User: The target is Grifin, with this sequence: MALQFEAFCAGGLAPGWSLTVQGHADAGEDKFEINFLTDAGDIAFHVKPRFSSATVVGNAFQGGRWGQEEVSSVFPLTLGEPFEVEVSADTEHFHIYAQEQKVLQFPHRHRPLATITRVRVLSDHQLAQVELAKRGLSWGDGGY

The starting design is a 63-residue minibinder: MKLELGVEVENSSPFKIEEIEADPDRLRLAVPPKSRVVDGRIRIWLRENGKLLFELTFTLEKR

The two are predicted to dock like this:
Amino acid sequence: MALQFEAFCAGGLAPGWSLTVQGHADAGEDKFEINFLTDAGDIAFHVKPRFSSATVVGNAFQGGRWGQEEVSSVFPLTLGEPFEVEVSADTEHFHIYAQEQKVLQFPHRHRPLATITRVRVLSDHQLAQVELAKRGLSWGDGGY
Amino acid sequence: MKLELGVEVENSSPFKIEEIEADPDRLRLAVPPKSRVVDGRIRIWLRENGKLLFELTFTLEKR
Repeated sequence: MALQFEAFCAGGLAPGWSLTVQGHADAGEDKFEINFLTDAGDIAFHVKPRFSSATVVGNAFQGGRWGQEEVSSVFPLTLGEPFEVEVSADTEHFHIYAQEQKVLQFPHRHRPLATITRVRVLSDHQLAQVELAKRGLSWGDGGY
Repeated sequence: MKLELGVEVENSSPFKIEEIEADPDRLRLAVPPKSRVVDGRIRIWLRENGKLLFELTFTLEKR
């Protein structure tokens, strides 16, 4: 099964945005990536979990070039099991969580965030839910 | 203020209306289980006072 999710968000991204993807990691399939795209078609943030190397890669594509990869070896995804991946944005970074563990922190390379108006998810893994939400910064439980 | 939600489901898409939640702050889509692999496409849009807030396309293709 091949899945393509694409959302256009008028007004673009801002701090407090999050994308949550829930699914099931299928053995023998490794295609899974999330791209945040600008109006001009640049990739402000590219996220790719790689089951083959048990790493998560972040990068950006602008000016006709890929930048330097940010690589994390925090890889809490397991083939044959359900997963949840969250990508959120604050004023300084994108944050990637998988299974509620911090995986990667990616400084914004593209500003203003409001020009990032599309998010695209490509997946050969079965997905159960996709949620795109905008909310203000939260104090969280116990956030004083 | 006037919120308008549009949903367009292509052919015999596996998507159902209860699998969609949409408001100005959130768009959520539940995806049909793998055991029901059927080609499908759904387009969702939300407007506020005539202005587009969100537009989402989700495509499933059997392999």

Where does it sit?

Advisor: It pairs with two target strands through backbone hydrogen bonds. Binder residues 25–31, including strand 3, run along target A128–K134, while binder strand 5, around residues 52–61, follows target A2–A10. Structures and outcomes alike are computed, not measured, with each effect drawn from comparing predicted interfaces. Every step starts from the best design so far, the incumbent, and is judged against it.

User: What does the swap R63P do?

Advisor: Binder R63, at the chain's end, contacts target M1 and A2 and forms a salt bridge with D124. Predicted affinity is about the same with proline, so the incumbent stays. Proline only grazes target M1, suggesting that the terminal contacts contribute little.

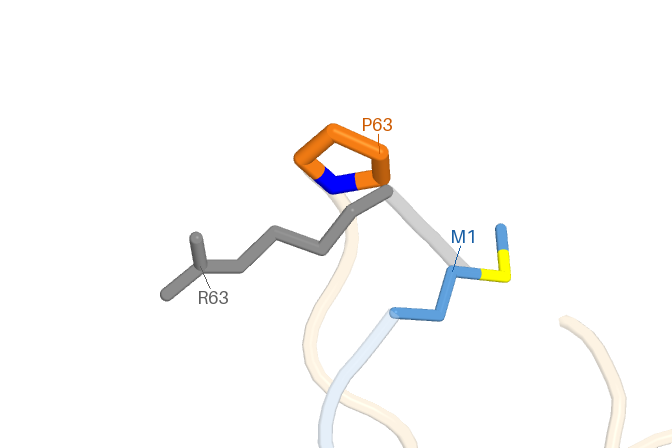
R63P near target M1, with the old binder laid onto the new pose, the old side chain gray, the new one orange and the target blue. Only one of the repeated predictions is pictured each time, with dashes for its possible hydrogen bonds; the text goes by what most predictions agree on, which may be fewer bonds.

User: And P32Y?

Advisor: The backbone of binder loop residue P32 hydrogen-bonds to target Q126. The variant ranks about level and is not kept. Tyrosine finds no lasting contact, and packing gained along binder strand 5 may offset losses at binder R28 and V31.

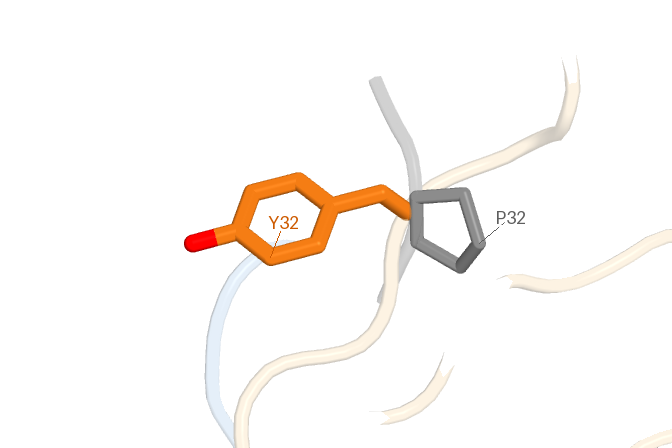
P32Y, with no target residue close enough to draw.

User: How about R28K/L29I/E61L?

Advisor: Binder R28 lies against target Q129 and salt-bridges E131, while binder L29 and E61 pair with the backbones of target V130 and A2. The combination ranks better and becomes the incumbent. Lysine keeps the packing without the salt bridge, isoleucine keeps the pairing, and leucine only brushes target M1 and A2. Binder K34 also gains hydrogen bonds to the backbones of target M1 and D124. A better-seated loop may explain the gain, but no single swap can be credited.

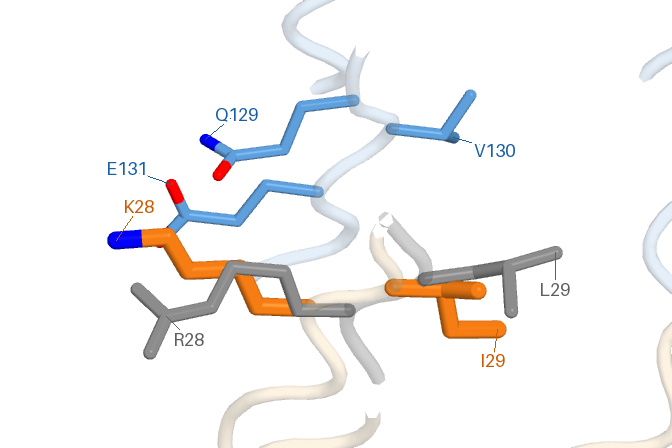
R28K and L29I beside target Q129, V130 and E131.

User: What happens with L56V?

Advisor: In binder strand 5, L56 touches target F5, A7 and L132. Predicted affinity is higher with valine, which is carried forward. It still meets target F5 and A7, though not L132. Its compact, beta-branched side chain favors strands and may fit this hydrophobic patch more easily.

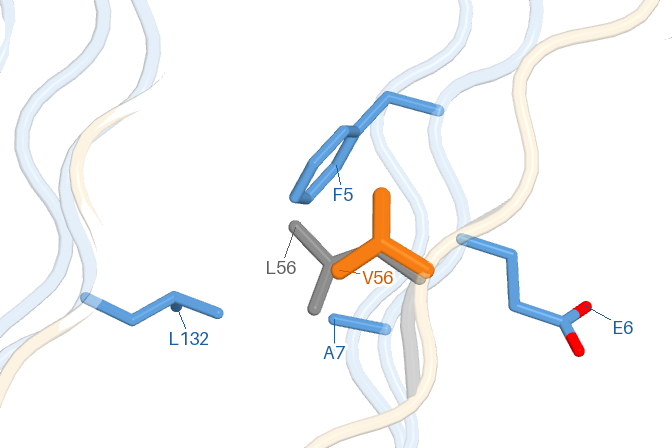
L56V with target F5, E6, A7 and L132.

User: And R26T/L52A?

Advisor: Binder R26 forms a salt bridge with target E131, and binder L52 rests on target F8. This pair ranks worse and is dropped. Threonine touches target E131 but cannot pair with its charge, and alanine no longer reaches F8. Either loss could be responsible.

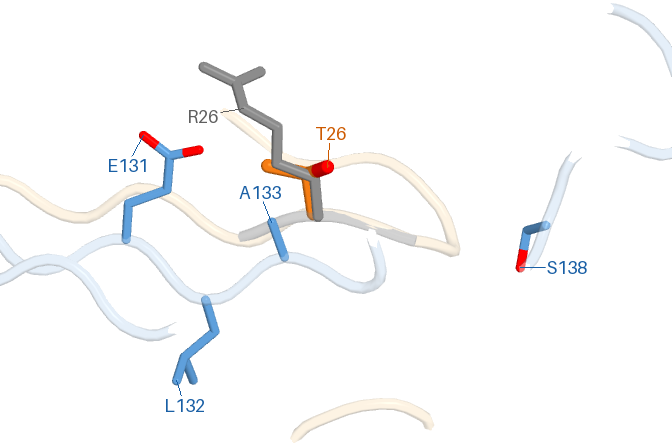
R26T beside target E131, L132, A133 and S138.

User: What does F58M change?

Advisor: F58, in binder strand 5, sits against target L3 and F5. The swap is predicted to improve binding and joins the incumbent. Methionine retains only the F5 contact, but binder I29, F54 and E55 gain contacts with target F5, W17 and F8, respectively. A flexible hydrophobic chain may let its neighbors settle closer than the ring allows.

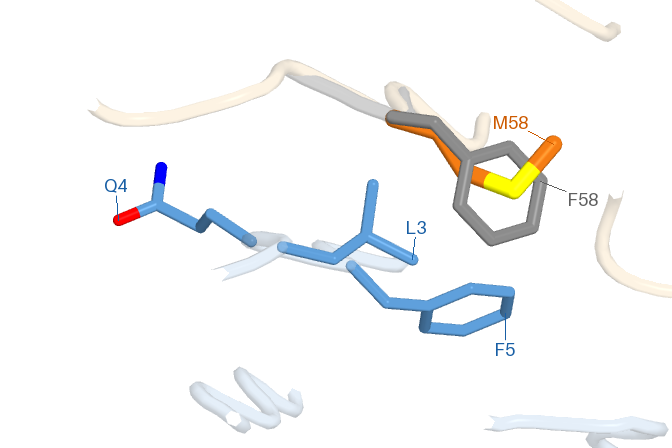
F58M with target L3, Q4 and F5.

User: What about E18K/L27I?

Advisor: Binder loop residue E18 has no persistent target contact, while binder L27 pairs with the backbone of target L132. The ranking is essentially unchanged, and neither swap is kept. Lysine also stays off the target and isoleucine preserves the pairing, which may be why little changes.

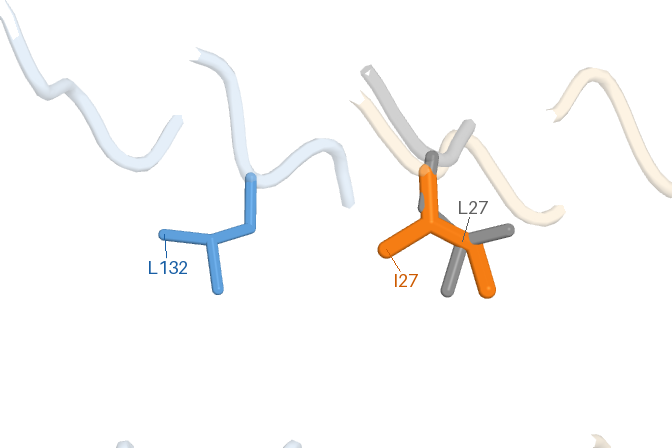
L27I beside target L132.

User: And P32I/F54W?

Advisor: Binder P32 has its backbone bond to target Q126, and binder F54 nestles against target C9, W17 and L132. By the model, this variant is less likely to bind, so the incumbent stands. Isoleucine makes no stable contact, while tryptophan keeps the old ring's partners and adds target K134. The larger ring may fit awkwardly, or the loop may shift; this step cannot separate the two.

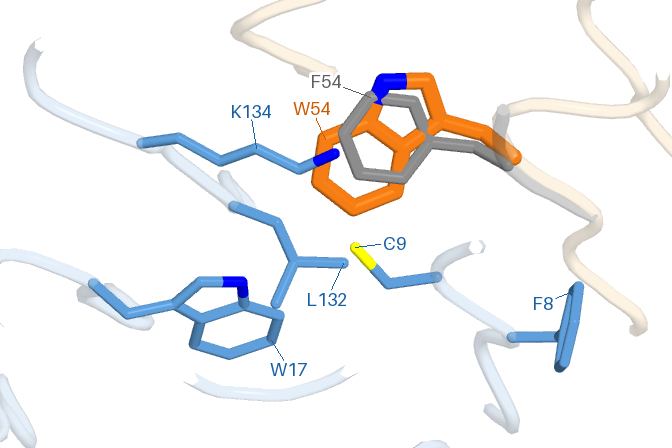
F54W among target F8, C9, W17, L132 and K134.

User: How does P33A/M58Q/L61P fare?

Advisor: Binder P33 skims target Q126, binder M58 contacts target F5, and binder L61 pairs with target A2 while touching Q4. Predicted affinity is far lower, and the set is discarded. Alanine remains peripheral, glutamine meets target L3 instead of F5, and proline loses the backbone bond. Proline has no amide hydrogen for strand pairing, and glutamine puts a polar group by a hydrophobic patch, so both are plausible causes.

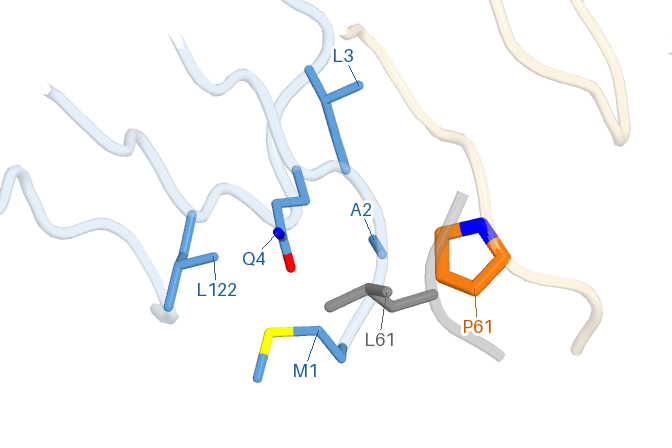
L61P near target M1, A2, L3, Q4 and L122.

User: What about F54R?

Advisor: The binder's F54 ring lies against target C9, W17 and L132. Arginine ranks far worse and is rejected. It makes only glancing contact with target L132, and binder L52 and E55 both lose target F8. This nonpolar patch probably accommodates a charged group poorly.

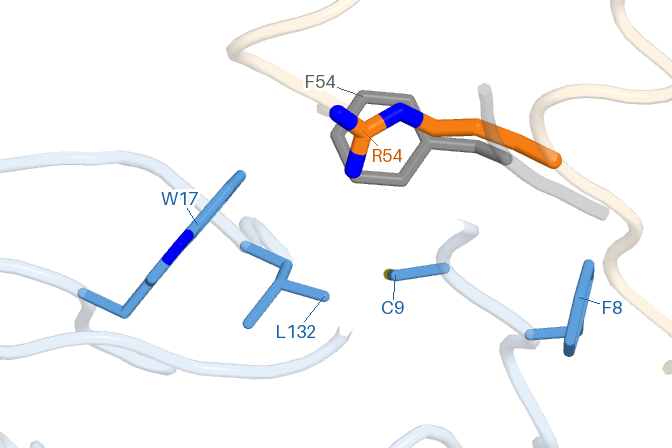
F54R with target F8, C9, W17 and L132.

User: And K34I/R63P?

Advisor: Binder K34 bonds through its side chain to the backbones of target M1 and D124, and through its own backbone to target Q126. Binder R63 now only brushes target M1. Predicted binding hardly changes, so the incumbent remains. Isoleucine keeps just the Q126 bond, and proline still brushes M1. The lysine's side-chain bonds thus look dispensable, which weakens them as an explanation for the earlier gain.

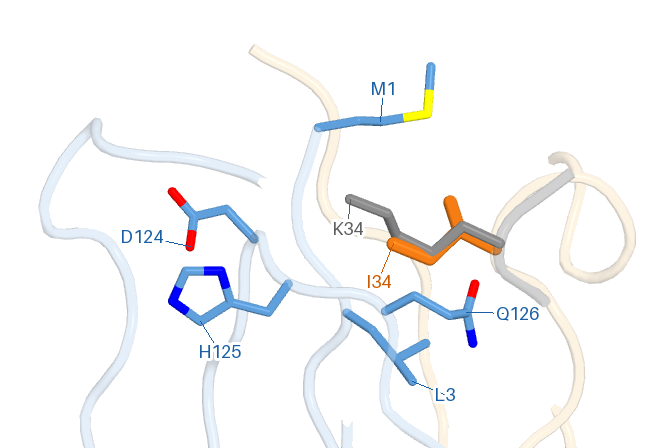
K34I near target M1, L3, D124, H125 and Q126.

User: What does T59S do?

Advisor: T59, in binder strand 5, pairs with the backbone of target Q4. Serine ranks about equally and is not adopted. The pairing survives, so threonine's methyl group appears to matter little.

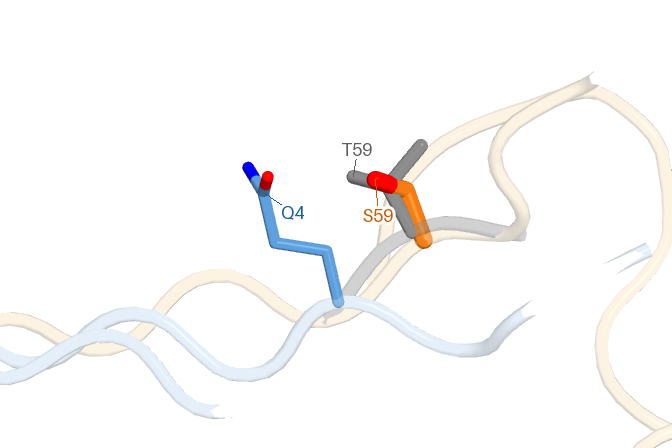
T59S beside target Q4.

User: And T57K?

Advisor: On the same binder strand, T57 pairs with target E6. Predicted affinity holds steady, leaving the incumbent in place. Lysine retains the backbone bond but forms no salt bridge with the glutamate, so neighboring opposite charges do not guarantee a gain.

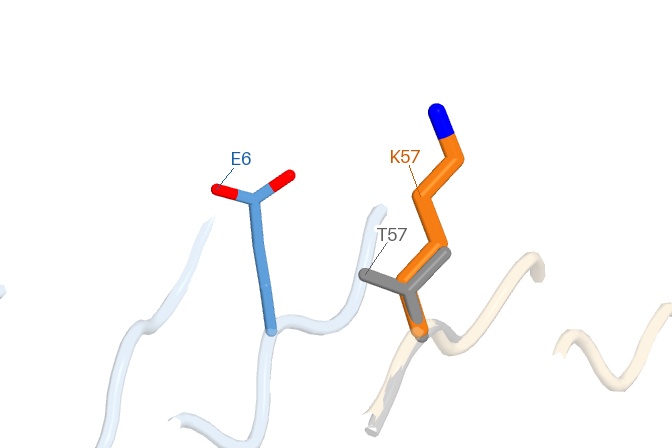
T57K beside target E6.

User: How about P33A/L60V?

Advisor: Binder P33 lightly touches target Q126, and binder L60 leans on target M1 and L3. The pair ranks higher and becomes the incumbent. Alanine stays marginal and valine keeps only M1, while binder K34 gains packing against target A2 and L3, and binder V38 against target M1. A smaller strand residue and a freer loop could each make room, though neither swap is isolated.

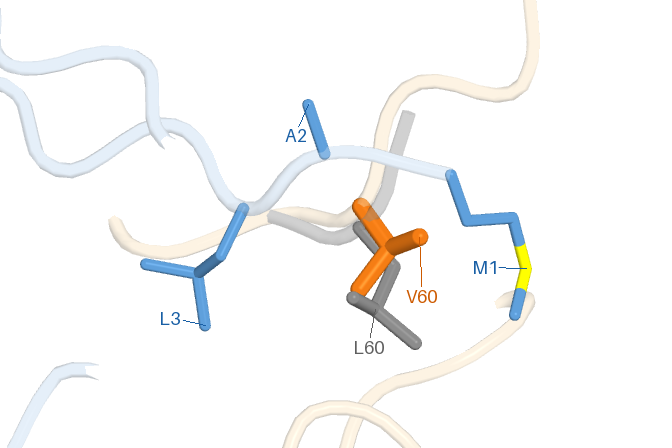
L60V with target M1, A2 and L3.

User: What happens with L27I/V31T/F54R?

Advisor: Binder L27 pairs with target L132, binder V31 fits among target L3, L127, A128 and Q129, and binder F54 contacts target C9. The set is predicted to impair binding greatly and is dropped. Isoleucine and threonine keep their backbone pairing, but threonine trades valine's packing for a hydrogen bond to the backbone of target L127. Arginine touches target C9 and W17 and bonds to the backbone of A10. These polar bonds may not repay the lost hydrophobic character. F54R already ranks far worse alone, so the share of V31T is unknown.

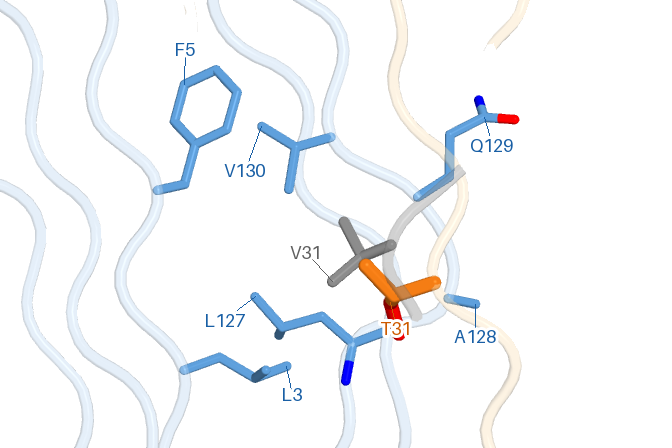
V31T among target L3, F5, L127, A128, Q129 and V130.

User: And L27I by itself?

Advisor: L27, in binder strand 3, has its backbone bond to target L132. The variant ranks far lower, so leucine stays. Isoleucine keeps that bond, but binder I29 loses target F5, and binder V31 loses target L127 and Q129. Branching near the backbone may displace this stretch. Yet the swap is neutral alongside E18K in an earlier incumbent, so its effect seems to depend on context, in a way the contacts do not explain.

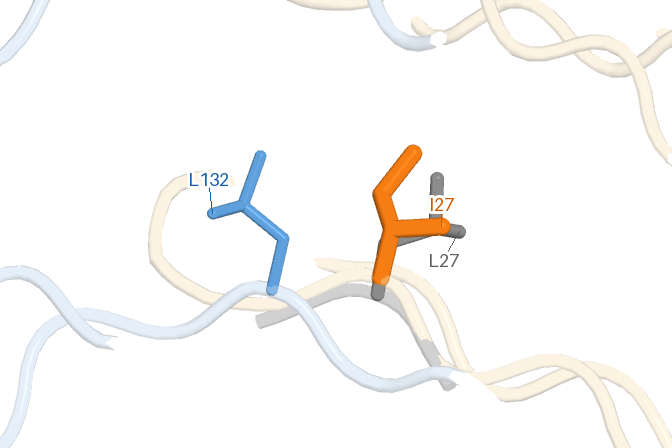
L27I next to target L132.

User: Which design comes out best, and what does this target want?

Advisor: The best carries R28K/L29I/P33A/L56V/F58M/L60V/E61L and ranks far better than the start, with a confidently predicted interface. Its sequence is: MKLELGVEVENSSPFKIEEIEADPDRLKIAVPAKSRVVDGRIRIWLRENGKLLFEVTMTVLKR

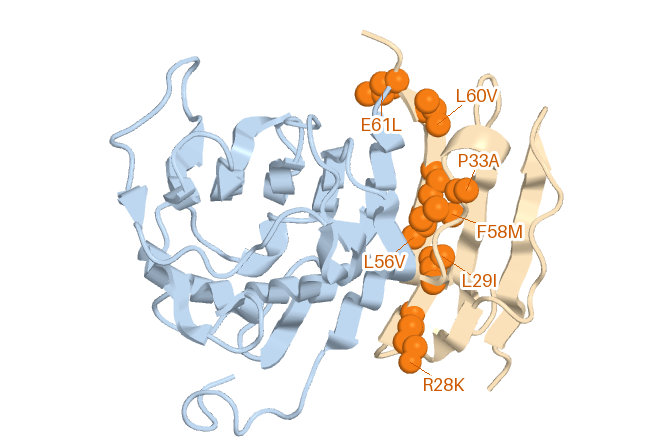
The whole final complex, with the target pale blue, the binder pale orange and side chains that differ from the start as orange spheres.

The predictions favor unbroken backbone pairing along both target strands. Binder positions 25, 27, 29 and 31 meet target K134, L132, V130 and A128, while binder 53, 55, 57, 59 and 61 meet target A10, F8, E6, Q4 and A2.

On that frame, they favor hydrophobic side chains that fit without excess bulk: binder F54 at target C9, binder V56 at target F5 and A7, and flexible binder M58 at target F5. Leucine is the safer choice at binder 27, and binder V31 packs around target L127. Binder I29, V60 and L61 fit the hydrophobic pattern, though they arrive only in combined swaps. Binder R26 and L52, facing target E131 and F8, are worth keeping together. Binder 34, 57, 59 and 63 tolerate the swaps tried.

The predictions argue most directly against arginine at binder 54 and, in the final background, isoleucine at 27. Tryptophan at 54, polar residues at 31 or 58, and proline at 61 are also suspect, but only from combined swaps.